# Shaping a nanobody against a clostridial Se/S carrier-like protein

The target is a putative Se/S carrier protein-like domain-containing protein from Clostridia, possibly just one domain of it. The site spans several strands, a helix and adjoining loops.

Target sequence: MTYYIIVFKNTYDAMSAEKKLNELKYNFKIMPTPTSITMSCGICVRIDSEDEIKSILNQEILEYKNIYLRENGEYILINE

Starting nanobody: QVQLQESGGGLVQAGGSLRLSCAASGSIISTYDVGWYRQAPGKQREFVAISAPTQIYYAGSVKGRFTISRDNAKNTVYLQMNSLEPEDTAVYYCNVWSDDEDYWGQGTQVTVSA

This is the structural model for those sequences.
């Protein structure tokens, strides 16, 4: 299974992202942050579409900590 | 494989209460993350309540009014909804999640009349 997650440093940033993504009509899911990803807010944003994640990043509309790709049973850091 | 069946929805007057149930079958869900989401007409699906391993999260619009819980002996997830408002009208979906597994119920309609 392949998807992206946007991880935040705090709950305020996560809730702000939810509001912004809803307003802009992106397809996303708020979900628990995987336990293997530490030092982060316990909720994150899941994006399944590569085109949508690229659009979100290009618009620079979110305050986020990191972005991971879920692929082949691993969470792969992709924003550094 | 996990199958989810929501129940407990219906029509209720503003200020009323409902308890939604989500019965799981196929696997024991005690080790999964569980949550409730809702979709109102013309809107995207939004999270309502999430029970993660270490913490429970609520959407700001329902905090203090809704309570997520589970009964592991019955393999069931609940959403207690109090002080209901017309803006809570939506189809409510149960979700059970672990890394590469993502299961959804069919949804149950909740309608709150003024």
């Amino acid at each position: 299974m392949t998807y992206y997650i946007i991880v935040f440093k705090n709950t305020y940033d996560a809730m702000s992202a939810e509001k912004k993504l809803n307003e802009l009509k992106y397809n996303f899911k708020i979900m628990p942050t995987p336990t293997s990803i530490t030092m982060s807010c316990g909720i994150c944003v899941r994006i399944d579409s590569e085109d949508e994640i690229k659009s979100i990043l290009n618009q620079e509309i979110l305050e986020y900590k990191n972005i991971y790709l879920r692929e082949n049973g691993e969470y792969i850091l992709i924003n550094e | 494989q996990v199958q989810l069946q929501e129940s407990g929805g219906g029509l209720v007057q503003a200020g009323g209460s409902l308890r939604l149930s989500c019965a799981a079958s196929g696997s024991i869900i005690s080790t999964y993350d569980v949550g409730w989401y809702r979709q109102a007409p013309g809107k995207q699906r939004e999270f309502v309540a999430i029970s993660a391993p270490t913490q429970i999260y609520y959407a700001g619009s329902v905090k203090g009014r809704f309570t997520i819980s589970r009964d592991n002996a019955k393999n069931t997830v609940y959403l207690q909804m109090n002080s209901l408002e017309p803006e809570d009208t939506a189809v409510y979906y149960c979700n059970v999640w672990s890394d590469d597994e993502d299961y959804w119920g069919q949804g149950t309609q909740v309608t709150v009349s003024a």

The target presents a hydrophobic stretch, Ile30, Met31 and Pro32, along with nonpolar Met15 and Ile43 and positively charged Lys29, Arg46 and Arg70. Numbering runs sequentially along each chain, without an antibody scheme.

All structures and binding effects here are computed predictions, not measurements. Each variant modifies the baseline, meaning the best nanobody so far, and is compared with it.

## I50L + W97F + D99E

What do three conservative replacements in the CDR2 and CDR3 loops do? They are predicted to boost binding, and this variant becomes the baseline. Binder Leu50 keeps target Met31 and Pro32 but loses Ile30, while the smaller ring of Phe97 touches Pro32 as well as Met31. The binder's longer Glu99 forms a salt bridge with target Arg70, retaining hydrogen bonds to Tyr3 and Tyr75. No single replacement can take the credit.

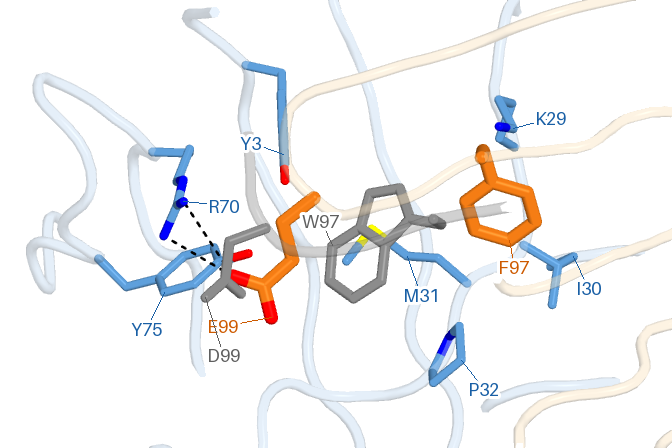
D99E and W97F near target Met31, Pro32, Arg70 and Tyr75, with old side chains gray, new ones orange and target residues blue. Throughout, dashed lines are the polar contacts of just the one model drawn; the text counts only contacts that most of the models share.

## L50W + A52F + E101Y + D102Y

How do four new aromatic side chains fare? The variant ranks far lower and has no reliable pose. Binder Leu50 and Ala52 already rest against target Pro32, so rings may crowd it, and tyrosine cannot reproduce Asp102's salt bridge to target Lys29.

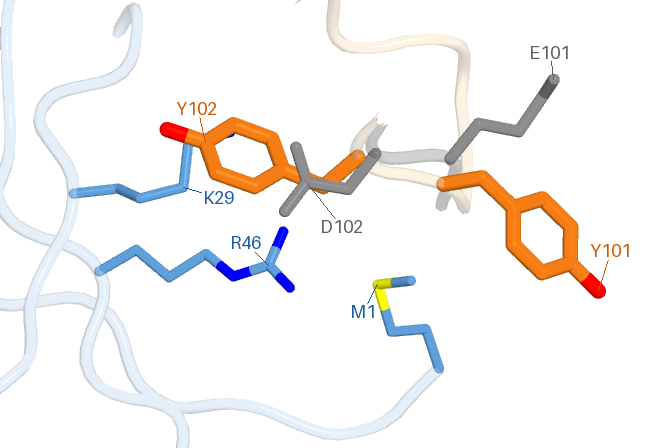
D102Y and E101Y on the baseline's pose, near target Met1, Lys29 and Arg46.

## Y57S + N95Y + D100V + D102F

What if CDR3 grows more hydrophobic while CDR2 loses a ring? Computed binding goes down sharply, leaving the placement uncertain. In the baseline, binder Asn95 and Asp102 engage target Lys29, and Asp100 pairs with target Arg70. Removing these polar partners plausibly contributes.

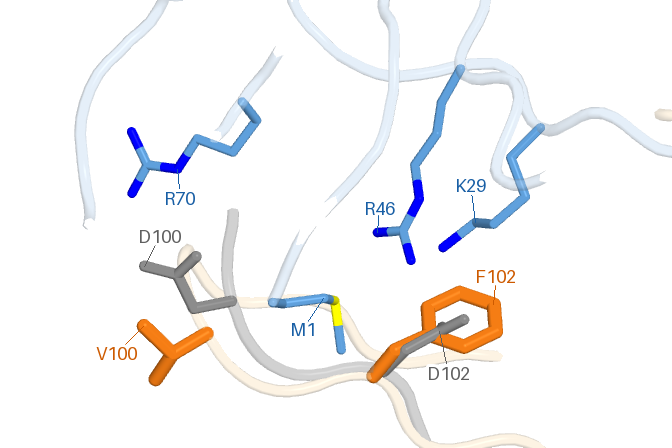
D102F and D100V on the baseline's pose, near target Lys29, Arg46 and Arg70.

## L50F + Y57L + S98I + E101D

Does reshaping both loops matter when charge is preserved? This variant is predicted to bind far worse. Binder Phe50 might be too bulky where leucine meets target Met31 and Pro32, but without a trustworthy pose the cause stays open.

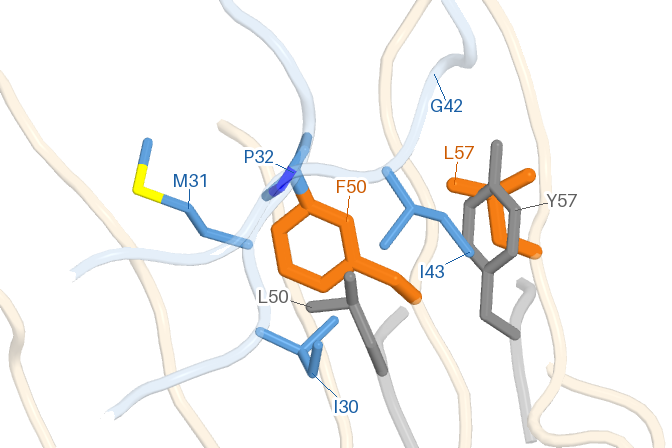
L50F and Y57L beside target Met31, Pro32 and Ile43.

## D33N

What does neutralizing a CDR1 aspartate change? Computed binding holds about level, so the baseline stays. Both side chains lie against target Pro32, a contact that apparently needs no charge.

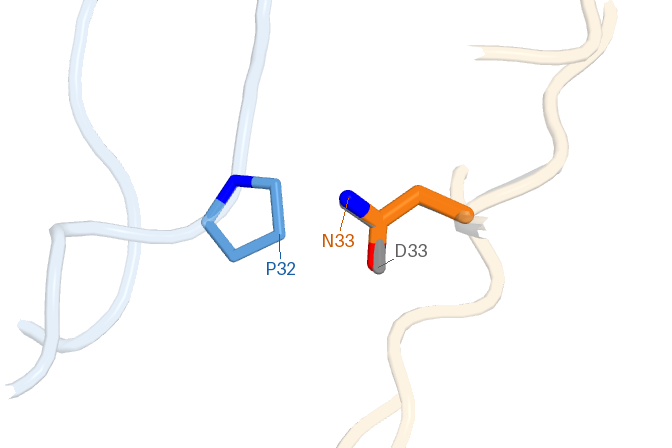
D33N beside target Pro32.

## Y57P + Y58K + S98E

What follows from replacing two CDR2 tyrosines and adding a CDR3 acid? The variant ranks much lower and cannot be placed reliably. Binder Tyr57 normally leans on target Ile43, whereas Tyr58 and Ser98 only graze the target. Proline may distort the backbone, though its effect is not isolated.

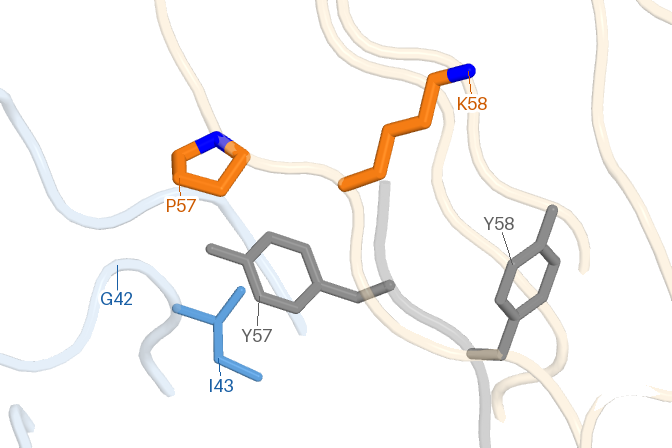
Y57P and Y58K on the baseline's pose, near target Gly42 and Ile43.

## Y57E

How does glutamate alone behave at that position? It is predicted to bind better and joins the baseline. Binder Glu57 still touches target Ile43, which binder Gln55 now reaches too, and framework Tyr37 regains contact with target Lys29. No new salt bridge appears, so the benefit may come from subtle repacking.

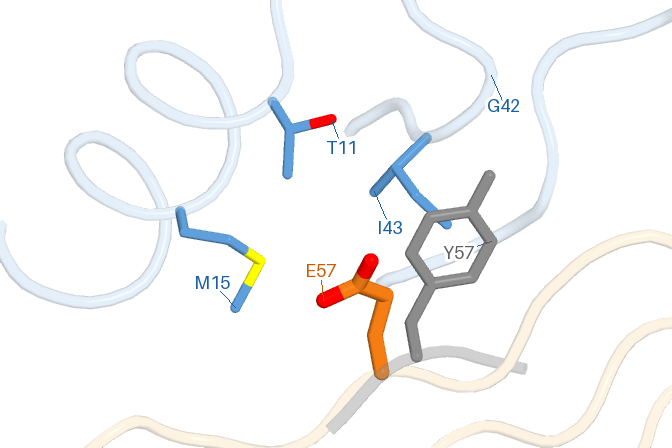
Y57E among target Thr11, Met15, Gly42 and Ile43.

## L50S + Y58W + D102S

What about two serines and a tryptophan? They are predicted to diminish binding greatly, and no dependable pose emerges. Serine probably covers target Met31 and Pro32 less well than binder Leu50, and it lacks the charge with which Asp102 holds target Lys29 and Arg46.

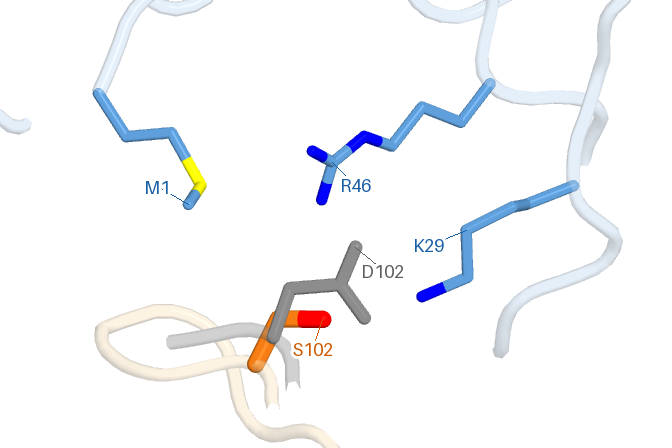
D102S on the baseline's pose, near target Lys29 and Arg46.

## A59F + F97Y + D100Y + E101A

Where do more rings and fewer acids leave the design? It ranks far lower, with its docking unresolved. Likely costs include losing binder Asp100's salt bridge to target Arg70 and adding a hydroxyl where Phe97 meets the target's nonpolar Met31 and Pro32.

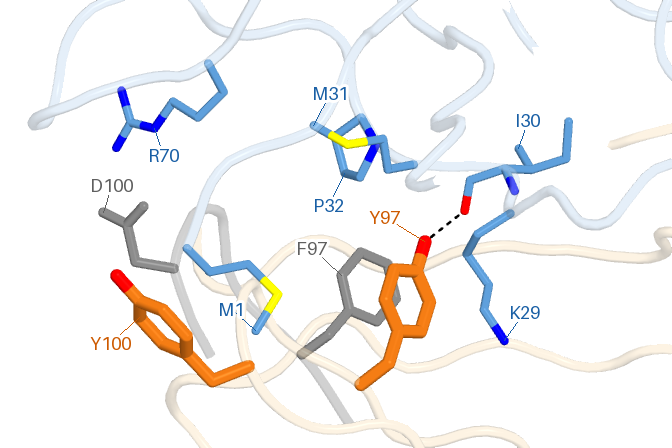
F97Y and D100Y near target Met31, Pro32 and Arg70.

## D33N + V34A + Q55L + E57V

What happens when two CDR1 changes accompany a more hydrophobic CDR2? Computed binding goes up, and all four replacements carry forward. Binder Val57 touches target Met15 as well as Ile43, Leu55 meets Gly42 where glutamine meets Ile43, and Leu50 picks up Ile30. Binder Asn33 stays on target Pro32, and position 34 still makes no consistent contact. Wider nonpolar coverage may explain the gain, but the contributions cannot be separated.

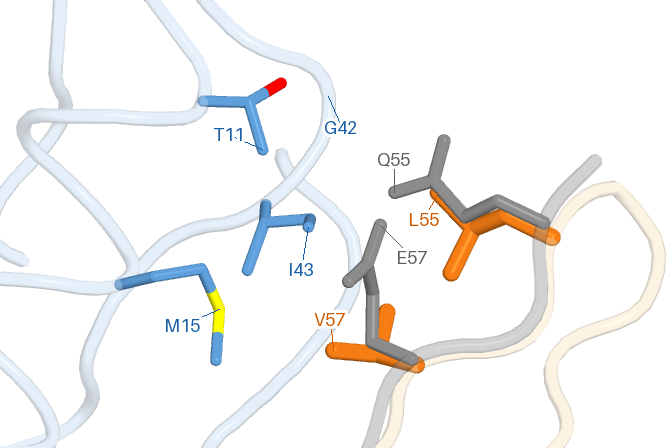
E57V and Q55L near target Met15, Gly42 and Ile43.

## D102W

Can tryptophan stand in for this CDR3 aspartate? The variant is predicted to bind far worse. Binder Trp102 lies against target Lys29, but the salt bridges to Lys29 and Arg46 vanish, as do the lysine's contacts with binder Tyr37, Asn95 and Phe97. This single replacement suggests that aspartate supports a whole cluster of interactions.

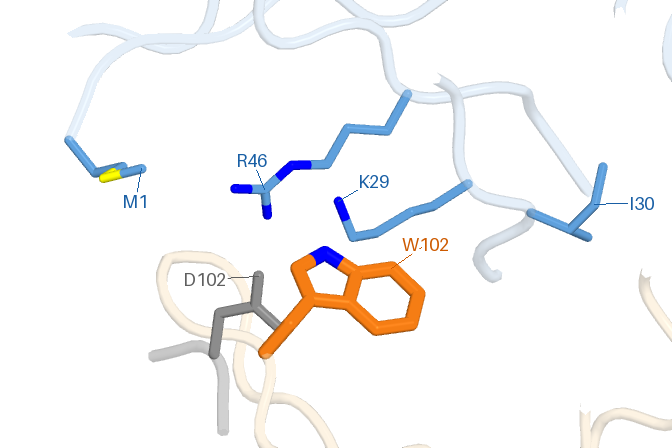
D102W beside target Lys29, Ile30 and Arg46.

## E99D

Does the length of this CDR3 acid matter? The ranking is essentially unchanged, and the baseline keeps Glu99. Aspartate gives up the salt bridge to target Arg70 but preserves the hydrogen bonds to Tyr3 and Tyr75. That bridge seems dispensable, perhaps because binder Asp100 also pairs with the arginine.

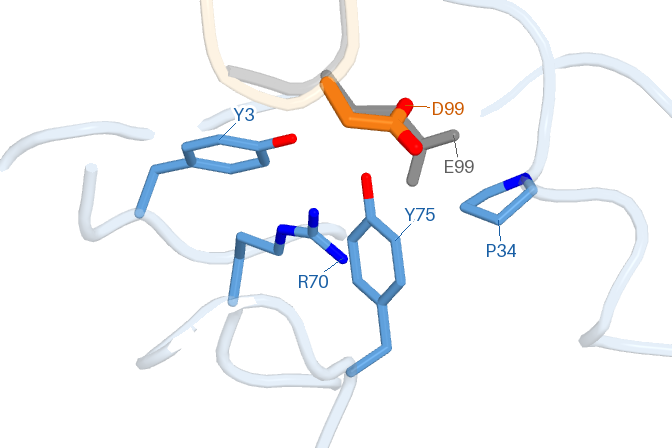
E99D near target Tyr3, Arg70 and Tyr75.

## L50R

What does arginine do in place of this CDR2 leucine? Computed binding goes down steeply, with no credible pose. Binder Leu50 sits on target Ile30 and Met31, where burying a long, charged side chain is probably costly.

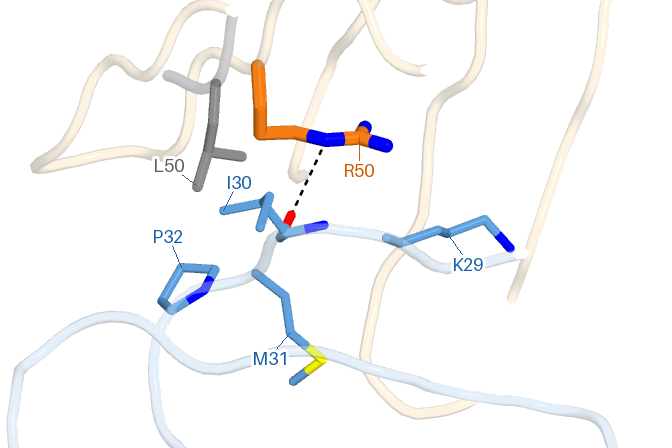
L50R beside target Lys29, Ile30, Met31 and Pro32.

## N33D + L50I + P53D + D100E

How do two reversions combine with an extra acid and a lengthened one? The variant ranks far lower. Binder positions 33 and 50 keep their partners, and Glu100 still pairs with target Arg70 while adding a hydrogen bond to Met1's backbone. These local contacts do not explain the drop. Losing binder Pro53 could alter CDR2's shape, and elsewhere Asp102 loses its bridge to target Arg46.

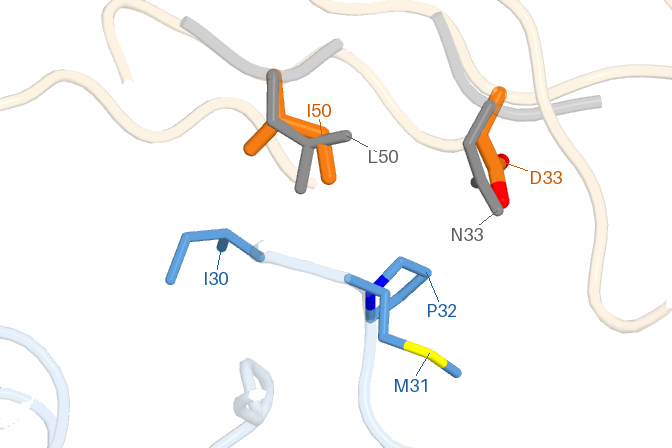
L50I and N33D beside target Ile30, Met31 and Pro32.

## E99W + D100W + D102W

What if three CDR3 acids become tryptophans? The change is predicted to diminish binding severely, and the pose is unreliable. These bulky, neutral rings cannot form the baseline's salt bridges with target Lys29, Arg46 and Arg70, a likely reason.

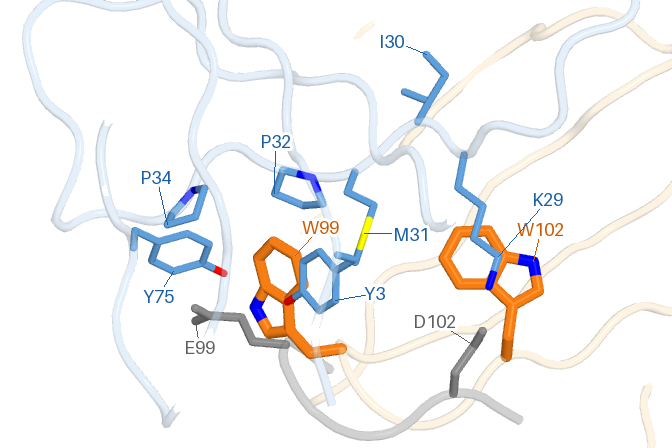
E99W and D102W near target Tyr3, Lys29 and Tyr75.

## V57Y

What does restoring this CDR2 tyrosine do now? Computed binding stays about the same, so valine remains. Binder Tyr57 adds target Ile30 to the Met15 and Ile43 contacts, while framework Glu46 loses its hydrogen bond to target Asn22. Extra packing need not raise a design's rank.

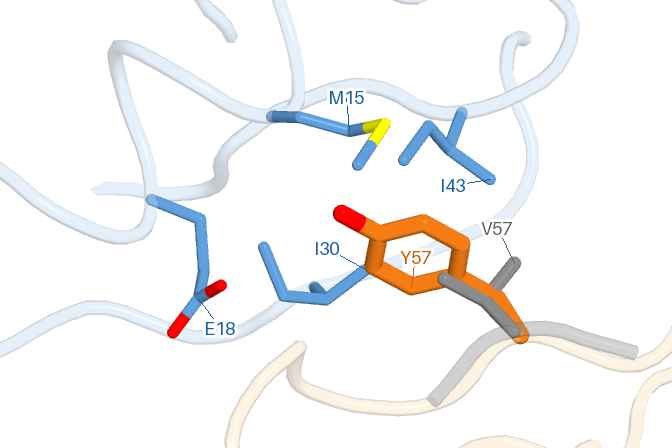
V57Y among target Met15, Glu18, Ile30 and Ile43.

## D102K

How does CDR3 respond to a charge reversal? The variant is predicted to bind much worse and finds no convincing placement. Lysine would likely repel target Lys29 and Arg46, both of which aspartate attracts.

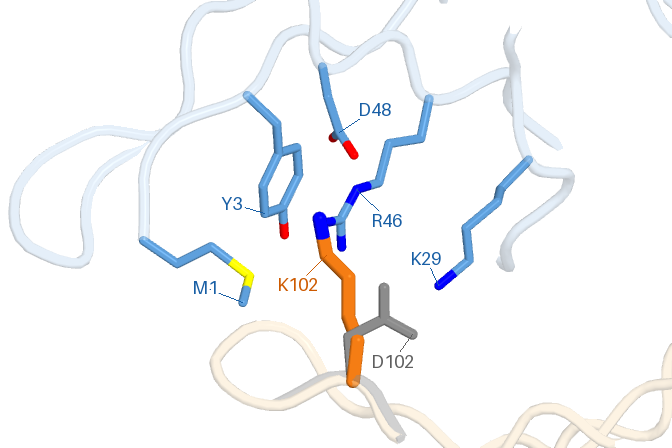
D102K on the baseline's pose, near target Lys29, Arg46 and Asp48.

## Y58N + A59F + F97P + D102E

What comes of shifting a CDR2 ring while giving CDR3 a proline and a longer acid? Computed binding goes far down. Binder Phe59 gains target Met15 and Ile43, but Pro97 loses phenylalanine's contacts with Lys29 and Met31. Binder Glu102 keeps the bridge to target Lys29, loses Arg46 and approaches the negative Asp48. The CDR3 losses plausibly outweigh the added packing.

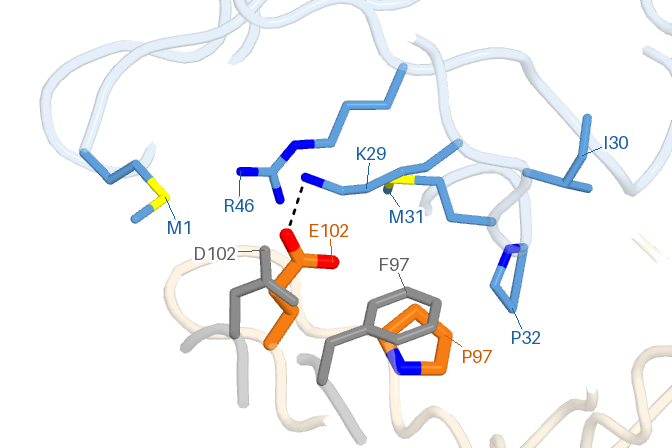
D102E and F97P near target Lys29, Met31, Pro32 and Arg46.

## A52G + S98Q + E99D + D100Y

How does a CDR2 glycine fare alongside three CDR3 replacements? The variant ranks much lower, and its pose is uncertain. E99D alone is about neutral, so suspicion falls on the others or their combination. Binder Tyr100 cannot form a salt bridge with target Arg70, and Gly52 lacks the methyl that meets target Pro32.

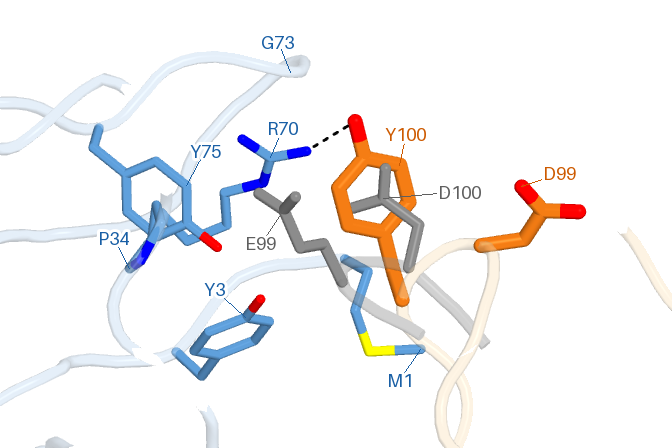
D100Y and E99D near target Tyr3, Arg70 and Tyr75.

## D33N + V34A + I50L + Q55L + Y57V + W97F + D99E

The best design overall carries these replacements, ranks far higher than the starting nanobody and has a confidently predicted interface.

Final sequence: QVQLQESGGGLVQAGGSLRLSCAASGSIISTYNAGWYRQAPGKQREFVALSAPTLIVYAGSVKGRFTISRDNAKNTVYLQMNSLEPEDTAVYYCNVFSEDEDYWGQGTQVTVSA

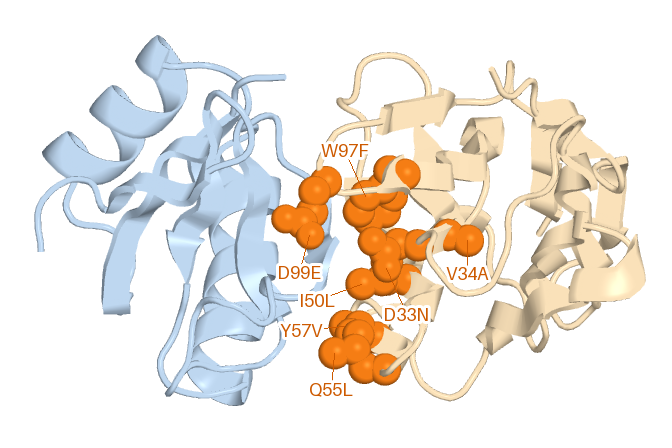
The final complex, with the target pale blue, the binder pale orange and side chains that differ from the start as orange spheres.

What does this target want from a binder? The predictions favor acids facing its basic residues. The clearest case is binder Asp102, paired with target Lys29 and Arg46. Binder Asp100 opposite target Arg70 also looks useful, though it is never changed alone, and position 99 accepts either acid beside target Tyr3 and Tyr75.

Over the target's Ile30 to Pro32 stretch, the favored binder places nonpolar Leu50, small Ala52 and aromatic Phe97. Its Tyr37, Asn95 and Trp104 surround target Lys29. Binder position 57, facing target Ile43, is more permissive, accepting valine, tyrosine or glutamate depending on context.

The predictions argue against arginine at binder position 50, lysine or tryptophan at 102, and combinations that trade CDR3's salt bridges for aromatic bulk.